# Antibody mutations against a Clostridium DUF2922 protein

The surface this antibody Fv covers on its target, a DUF2922 domain-containing protein from Clostridium, spans a helix, part of a strand and neighboring loops. It mixes hydrophobic side chains with polar and charged ones.

Target: MSKTLKLKFSNASGKNVSINIPNISDAVTSDQVKLLTSDIISKAIFTSQGGSLKKVISADLVENKTTNLLQ

Starting design: VH: EVQLVQSGAEVKKPGSSVKVSCKASGGTFRNFAISWVRQAPGQGLEWMGGIIILIGFKNYAQKFQGRVTITADESTSTAYMELSSLRSEDTAVYYCARDEIKNDNDAPSWGQGTLVTVSS VL: NFMLTQPHSVSESPGKTVTISCTRSSGGKIGKGIYWYQQRPGSAPTTVIYRADKRASGVPDRFSGSIDSSSNSASLTISGLKTEDEADYYCQSLGRFGFDLVFGGGTKLTVL

Here is the predicted structure of the unmutated complex.
Amino acid sequence: MSKTLKLKFSNASGKNVSINIPNISDAVTSDQVKLLTSDIISKAIFTSQGGSLKKVISADLVENKTTNLLQ
Amino acid sequence: EVQLVQSGAEVKKPGSSVKVSCKASGGTFRNFAISWVRQAPGQGLEWMGGIIILIGFKNYAQKFQGRVTITADESTSTAYMELSSLRSEDTAVYYCARDEIKNDNDAPSWGQGTLVTVSS
Amino acid sequence: NFMLTQPHSVSESPGKTVTISCTRSSGGKIGKGIYWYQQRPGSAPTTVIYRADKRASGVPDRFSGSIDSSSNSASLTISGLKTEDEADYYCQSLGRFGFDLVFGGGTKLTVL
């Protein structure tokens, strides 16, 4: 079972940038995600074509389920 | 002030495994991003992998994928790196280094290093 | 991943200024996620500059970091060189694959 944390930010040019973090803990909380995303913005450590990341647009925890319908 | 203390030097045979510990004191351990970096004799720094403890995210360098396992124990404030199927070219000093989420005024800290010697 | 290229060695006299470059290969722009580490012989690395231009605690203000977008490089500048500055210096950036790290090859600084 695999969960992916999908983060979306806007950059200095107003364009969206996605960062996907695969295989994270099922126990991840909203507060933990807010800490991580705030840190990403304040430290300005990710570079995009349109400049630094400025705002969090969304943070989604996505789970993929695959069911074999032929067996 | 965060200090990282690593386990002692080890001598290993080819084909065995080694597990190096990195105990943190100070800071907020669950907010650490811990990297494992090695340095072969006379060589530069090579990233092996890391863990973002807050969200349980582990990331491994492709070169070590399948041989390295990184874990953390919040109850002891200790991170671990285990390297399996050791070869002579794995002889190196192994470092842990950490950065802390939501601490803009804190530079990364490094452990003192752990020498792992792999010889037959 | 991309590469971070540093000169193999640099040397300069006490009291002078030296600049160590760290140039990112193609495939993206260098940004503020640049770190500089000092390593003396037989010792663990220590952080001297983090996030491009911030000095770690206890690092003298004669150490400084900068980014040059036109050359896609970062620089560590050490003014008023002292013999104690003789060490290996490594730059480090985030890699292409999220939270992976890329280290430069290191630069041996000799203070003559």

Heavy- and light-chain residues carry the prefixes H: and L:, target residues have none, and numbering is sequential along each chain. All structures and binding effects here are computed, not measured. The starting design is the first running best, and each mutant builds on the running best and is compared with it.

## L:R51E

Problem: L:Arg51 in CDR-L2 rests against Lys43 and Ile45. Is glutamate likely to reinforce the interaction?

Solution: No, it likely undermines it severely. No reliable binding pose emerges. An acid may be poorly tolerated beside hydrophobic Ile45, despite the nearby lysine.

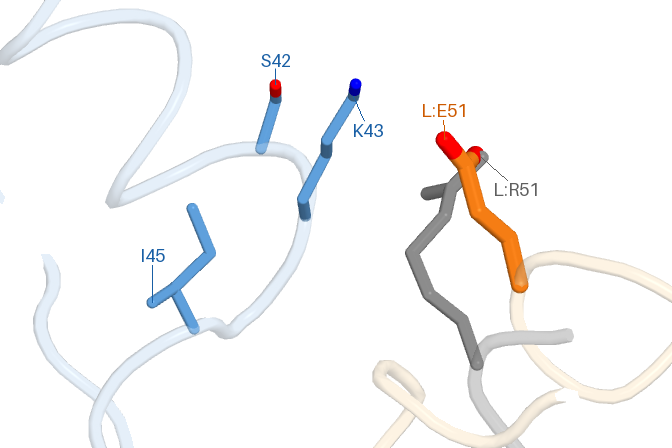
L:R51E beside Ser42, Lys43 and Ile45, with the old side chain gray, the new one orange and target residues blue. In every panel, a dashed line is a polar contact in that particular model; the discussion ignores those that don't recur across predictions.

## H:F57L+L:G98Y

Problem: H:Phe57 in CDR-H2 covers Ile21 and Pro22, while L:Gly98 in CDR-L3 grazes Phe46. Would I regret ordering this pair?

Solution: Probably; predicted binding gets worse. H:Leu57 keeps only Ile21. L:Tyr98 meets Leu36, Ile40 and Ile45 and hydrogen-bonds to Asp39, but other binder residues lose packing against Ile21, Ile45 and Phe46. The tyrosine may displace its neighbors, though either mutation could be responsible.

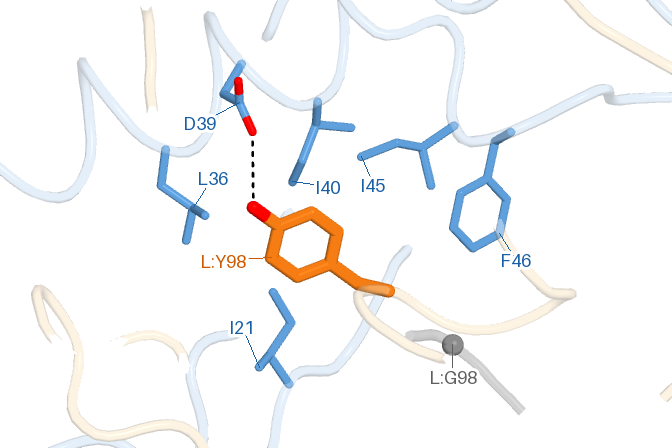
L:G98Y among Leu36, Asp39, Ile40, Ile45 and Phe46.

## L:G33Y+L:Y35R

Problem: In CDR-L1, L:Gly33 brushes Ala44 and Ile45, and L:Tyr35 just reaches Ile45. Is this pair likely to make the binder stickier?

Solution: No, likely far less sticky. The mutant cannot be placed with confidence. Bulk or charge beside this target loop may interfere, but the two effects cannot be separated.

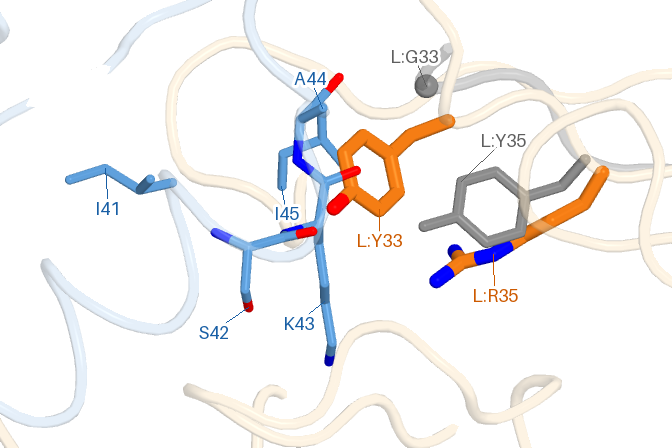
L:G33Y+L:Y35R laid onto the earlier design's pose, near Lys43, Ala44 and Ile45.

## H:L54I

Problem: H:Leu54 in CDR-H2 lies against Gln32 and Leu35 on the helix. Is isoleucine likely to strengthen the interaction?

Solution: No, it likely weakens it, and the pose becomes uncertain. Isoleucine is just as large but branches nearer the backbone, so shape may matter here.

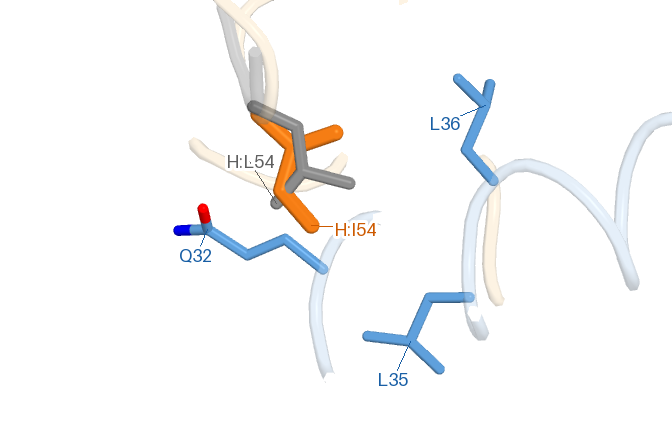
H:L54I beside Gln32, Leu35 and Leu36.

## L:R51S+L:L94Y

Problem: L:Arg51 contacts Lys43 and Ile45, and L:Leu94 in CDR-L3 contacts Ile45 and Phe46. Is this an order I'd regret, binding-wise?

Solution: No, predicted binding improves greatly, and this mutant becomes the running best. The pose shifts: L:Ser51 has no lasting contact, L:Tyr94 sits against Ile45, and L:Phe99 now reaches Ile45 too. H:Lys102 loosens from Leu35, and H:Asp104 leaves the like-charged Asp39. The new seating may explain the gain, which neither mutation can claim alone.

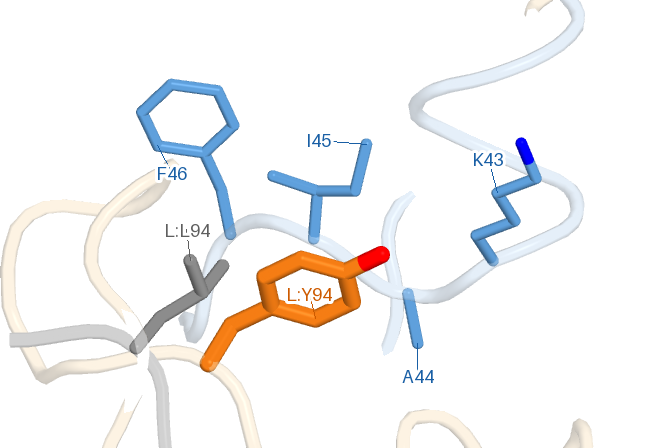
L:L94Y near Lys43, Ala44, Ile45 and Phe46.

## L:K32M

Problem: L:Lys32 in CDR-L1 skims Lys43 and Ala44. Is methionine likely to make the binder stickier?

Solution: No, likely less sticky. Methionine makes only glancing contact with the same residues and Thr47, which does not explain the loss.

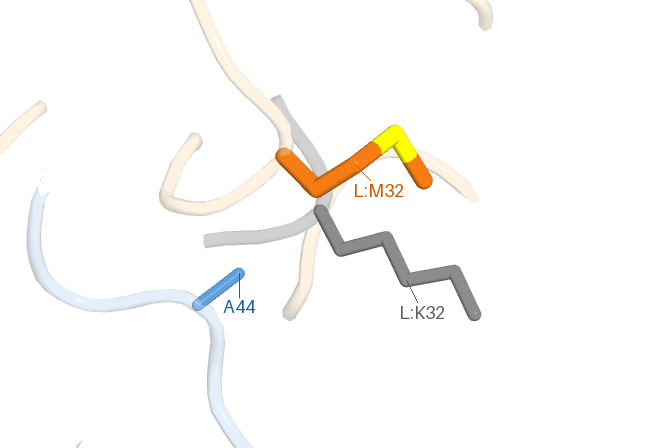
L:K32M beside Ala44.

## H:K102F

Problem: H:Lys102 in CDR-H3 lightly touches Leu35 and Asp39. Is the interaction likely to be reinforced by phenylalanine?

Solution: No, likely badly undermined. H:Phe102 presses against Leu35 and Leu36, and its backbone hydrogen-bonds to Asp39, but L:Phe99 loses Ile21. A bulky ring here may gain local packing at the expense of the wider fit.

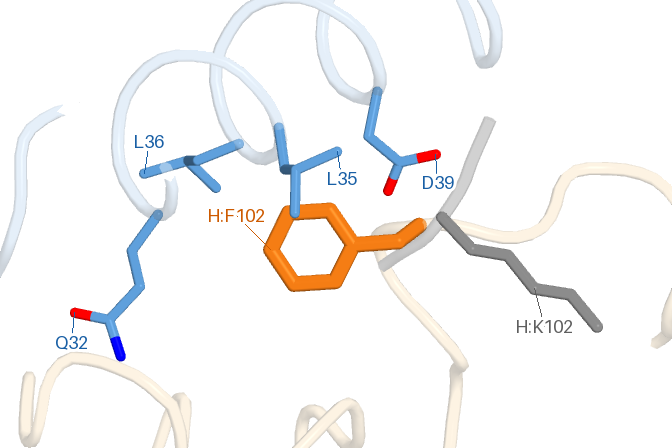
H:K102F near Gln32, Leu35, Leu36 and Asp39.

## H:I101L+H:N105S

Problem: In CDR-H3, H:Ile101 lies across Leu35, Leu36 and Asp39, while H:Asn105 hydrogen-bonds to Ser42 and leans on Lys43. Would I regret ordering these mutations?

Solution: Probably; computed binding is much worse. H:Leu101 keeps the same partners, whereas H:Ser105 holds none steadily. Serine may be too short to reach, although leucine's different shape could also contribute.

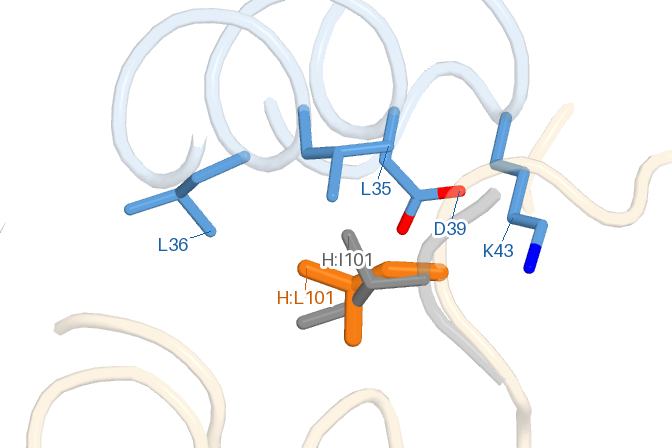
H:I101L with Leu35, Leu36, Asp39 and Lys43.

## H:N31Q+L:G95I

Problem: H:Asn31 in CDR-H1 grazes Leu35, and L:Gly95 in CDR-L3 has no consistent target contact. Is this pair likely to give a stickier binder?

Solution: No, likely a far less sticky one, with no dependable pose. Replacing glycine might distort CDR-L3, but the contacts do not show which mutation matters.

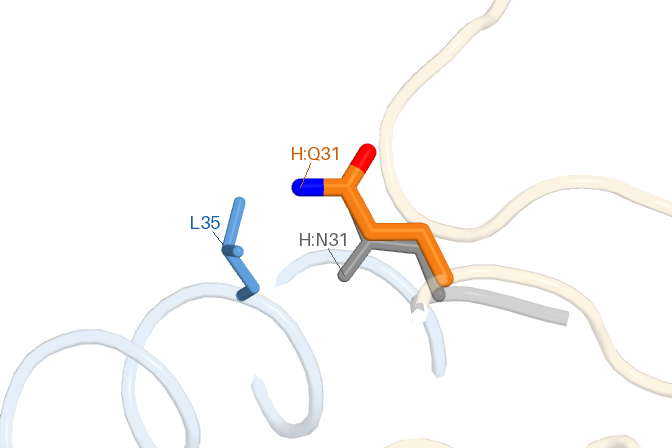
H:N31Q beside Leu35.

## L:F97S

Problem: L:Phe97 in CDR-L3 only brushes Phe46. Is serine likely to reinforce the interaction?

Solution: Yes, it likely does, and the mutation joins the running best. Serine touches Phe46 just as lightly, so the contacts leave the gain unexplained. A small polar residue may suit a site where a ring finds little to cover.

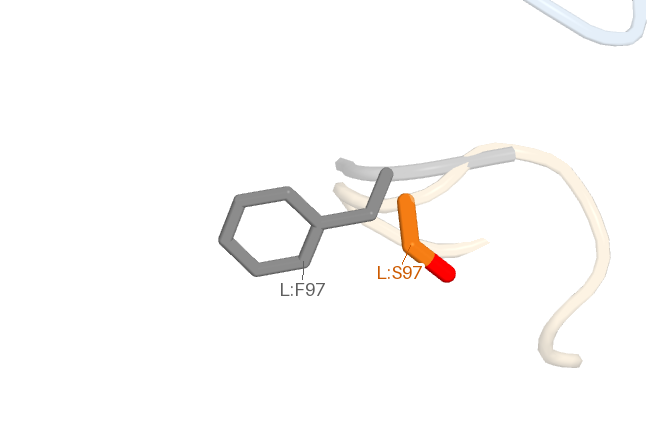
L:F97S, with no target residue close enough to be drawn.

## L:G33I

Problem: L:Gly33 now skims Lys43 and Ala44. Is isoleucine something I'd regret ordering?

Solution: Probably; expected binding falls sharply, and no trustworthy pose is found. Together with the earlier mutant carrying tyrosine here, this suggests that the site lacks room or needs glycine's backbone freedom.

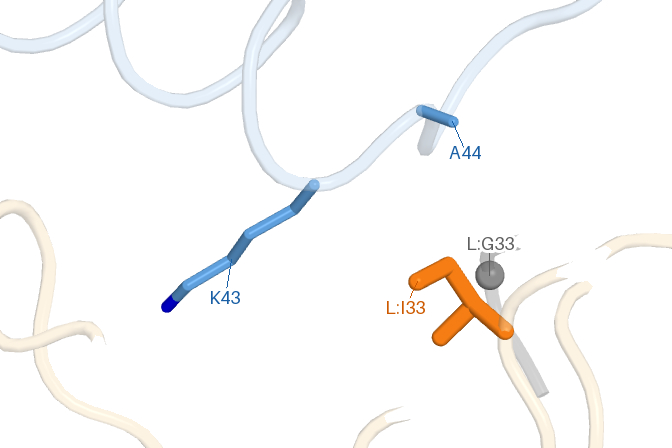
L:G33I beside Lys43 and Ala44.

## H:I55L+H:I101V

Problem: H:Ile55 in CDR-H2 nestles among Ile21, Ile24, Val28 and Leu36, with a backbone-to-backbone hydrogen bond to Ser25. H:Ile101 covers Leu35, Leu36 and Asp39. Are these mutations likely to make the binder stickier?

Solution: No, likely much less sticky. The binder's placement becomes unreliable. Both mutations preserve hydrophobicity, so one or both sites probably depend on exact side-chain shape.

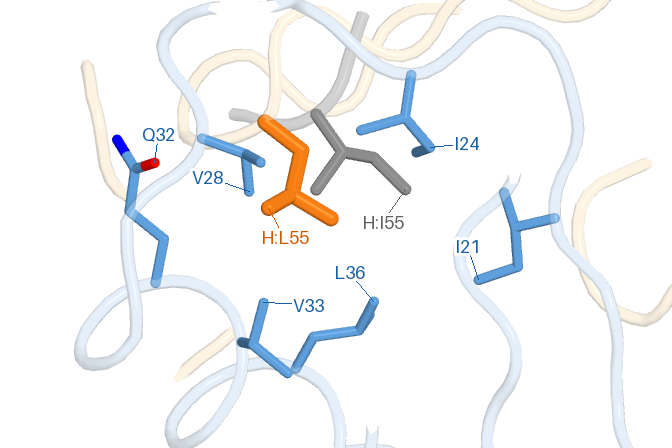
H:I55L among Ile21, Ile24, Val28 and Leu36.

## L:G98M

Problem: L:Gly98 has faint contact with Ile45 and Phe46. Is the interaction likely to be strengthened by methionine?

Solution: No, likely greatly weakened. Methionine reaches Ile19 and Ile40, but H:Ile55 loses its bond to Ser25, H:Phe57 loses Pro22, and H:Ile101 loses Asp39. As with tyrosine here, added bulk may lever other residues out of position.

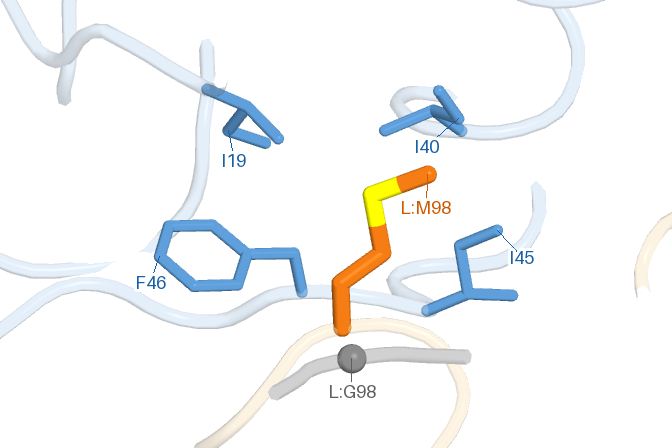
L:G98M near Ile19, Ile40, Ile45 and Phe46.

## H:K58P

Problem: H:Lys58 in CDR-H2 has no persistent target contact. Would I regret ordering proline here?

Solution: Probably; modelled binding is far worse, with no convincing pose. Proline restricts the backbone and removes its amide hydrogen, which may disturb the segment carrying H:Ile55 and H:Phe57.

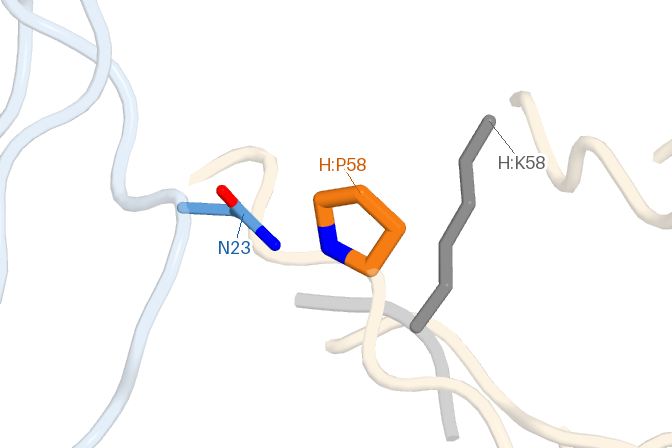
H:K58P near Asn23.

## H:K102G

Problem: H:Lys102 makes only light contact with Leu35 and Asp39. Is glycine likely to make the binder stickier?

Solution: Yes, likely stickier, and this mutant becomes the running best. The H:Gly102 backbone hydrogen-bonds to Asp39, and the H:Asn103 backbone to Lys43. H:Asp104 bonds to Ser42, though it again approaches Asp39. Glycine's flexibility may let CDR-H3 settle against the helix.

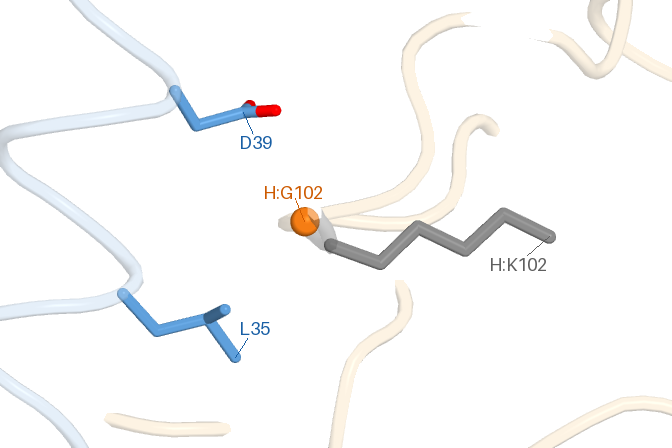
H:K102G beside Leu35 and Asp39.

## H:D104Y

Problem: H:Asp104 in CDR-H3 hydrogen-bonds to Ser42 and sits near Asp39, another negative charge. Is tyrosine likely to reinforce the interaction?

Solution: No, it likely leaves it about as is, so the running best keeps aspartate. Tyrosine lies against Asp39, Ser42 and Lys43 and hydrogen-bonds to the Asp39 backbone. Losing the Ser42 bond may offset the new contacts and reduced repulsion.

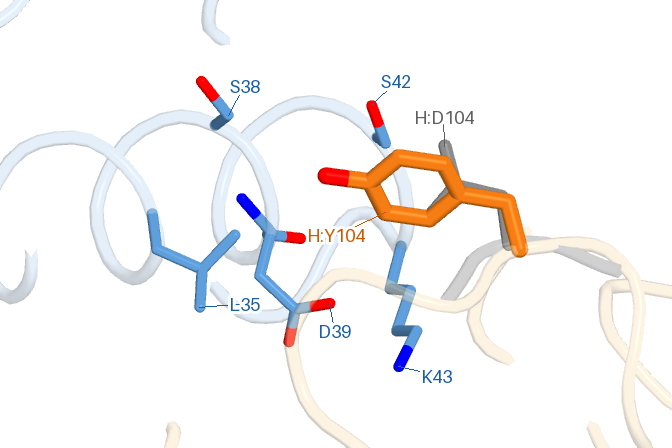
H:D104Y near Asp39, Ser42 and Lys43.

## H:G102E

Problem: H:Gly102 bonds to Asp39 through its backbone. Is glutamate an order I'd regret?

Solution: Probably; predicted binding worsens. Glutamate keeps that bond, contacts Leu35, Ser38 and Asp39, and hydrogen-bonds to Ser38 and the Asp39 backbone. H:Leu54 also regains Leu35. However, the new acid sits near Asp39, and H:Asn103 loses its bond to Lys43. Repulsion and reduced flexibility may outweigh the additions.

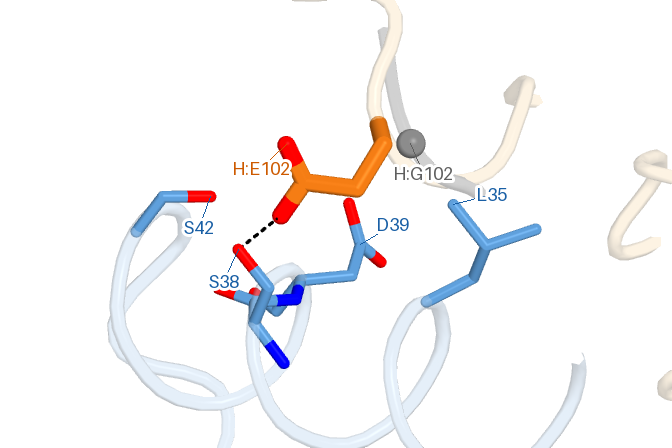
H:G102E with Leu35, Ser38, Asp39 and Ser42.

## H:F57Y+L:F99W

Problem: H:Phe57 covers Ile21 and Pro22, while L:Phe99 in CDR-L3 sits among Ile21, Ile40, Ile45 and Phe46. Are larger aromatics likely to make the binder stickier?

Solution: No, stickiness is likely about unchanged, and the running best stays. Both keep their partners, and L:Trp99 adds Leu36. These sites appear to tolerate other aromatics, at least in combination.

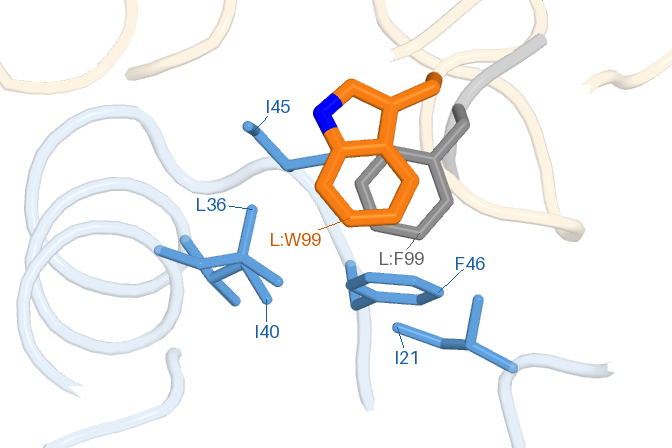
L:F99W among Ile21, Leu36, Ile40, Ile45 and Phe46.

## The final design and what the target wants

The overall best carries H:K102G+L:R51S+L:L94Y+L:F97S and is predicted to bind far better than the start, with a confidently modelled interface.

Final design: VH: EVQLVQSGAEVKKPGSSVKVSCKASGGTFRNFAISWVRQAPGQGLEWMGGIIILIGFKNYAQKFQGRVTITADESTSTAYMELSSLRSEDTAVYYCARDEIGNDNDAPSWGQGTLVTVSS VL: NFMLTQPHSVSESPGKTVTISCTRSSGGKIGKGIYWYQQRPGSAPTTVIYSADKRASGVPDRFSGSIDSSSNSASLTISGLKTEDEADYYCQSYGRSGFDLVFGGGTKLTVL

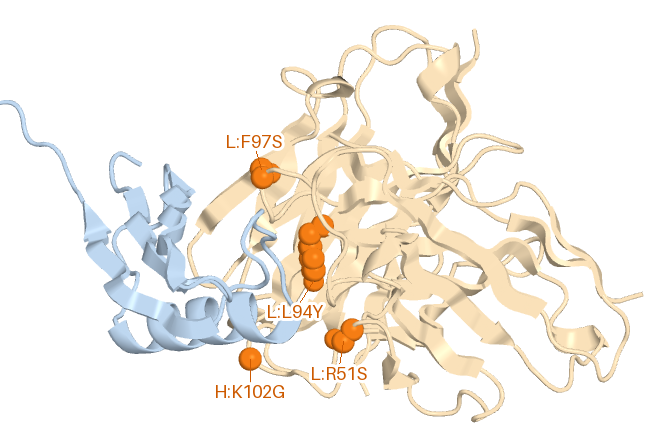
The whole final complex, with the target pale blue, the binder pale orange and side chains that differ from the start as orange spheres.

The predictions favor closely fitted hydrophobic side chains: H:Leu54 by Gln32, H:Ile55 among Ile21, Ile24, Val28 and Leu36, and H:Ile101 across Leu35 and Leu36. Aromatics suit H:57, over Ile21 and Pro22, and L:99, against Ile21, Ile40, Ile45 and Phe46. L:Tyr94 on Ile45 is favored together with L:Ser51, and serine is preferred to phenylalanine at L:97.

Along the helix's polar end, they favor a CDR-H3 with glycine at H:102 and backbone hydrogen bonds to Asp39 and Lys43. H:Asp99 adds a salt bridge to Lys43, while H:104 accepts aspartate or tyrosine.

They argue against bulk at L:33, L:98 and H:102, glutamate at L:51 or H:102, methionine at L:32, proline at H:58, and reshaping the aliphatic side chains that carry the interface. Extra contacts at one position can cost contacts elsewhere, so judge each mutation by the whole interface.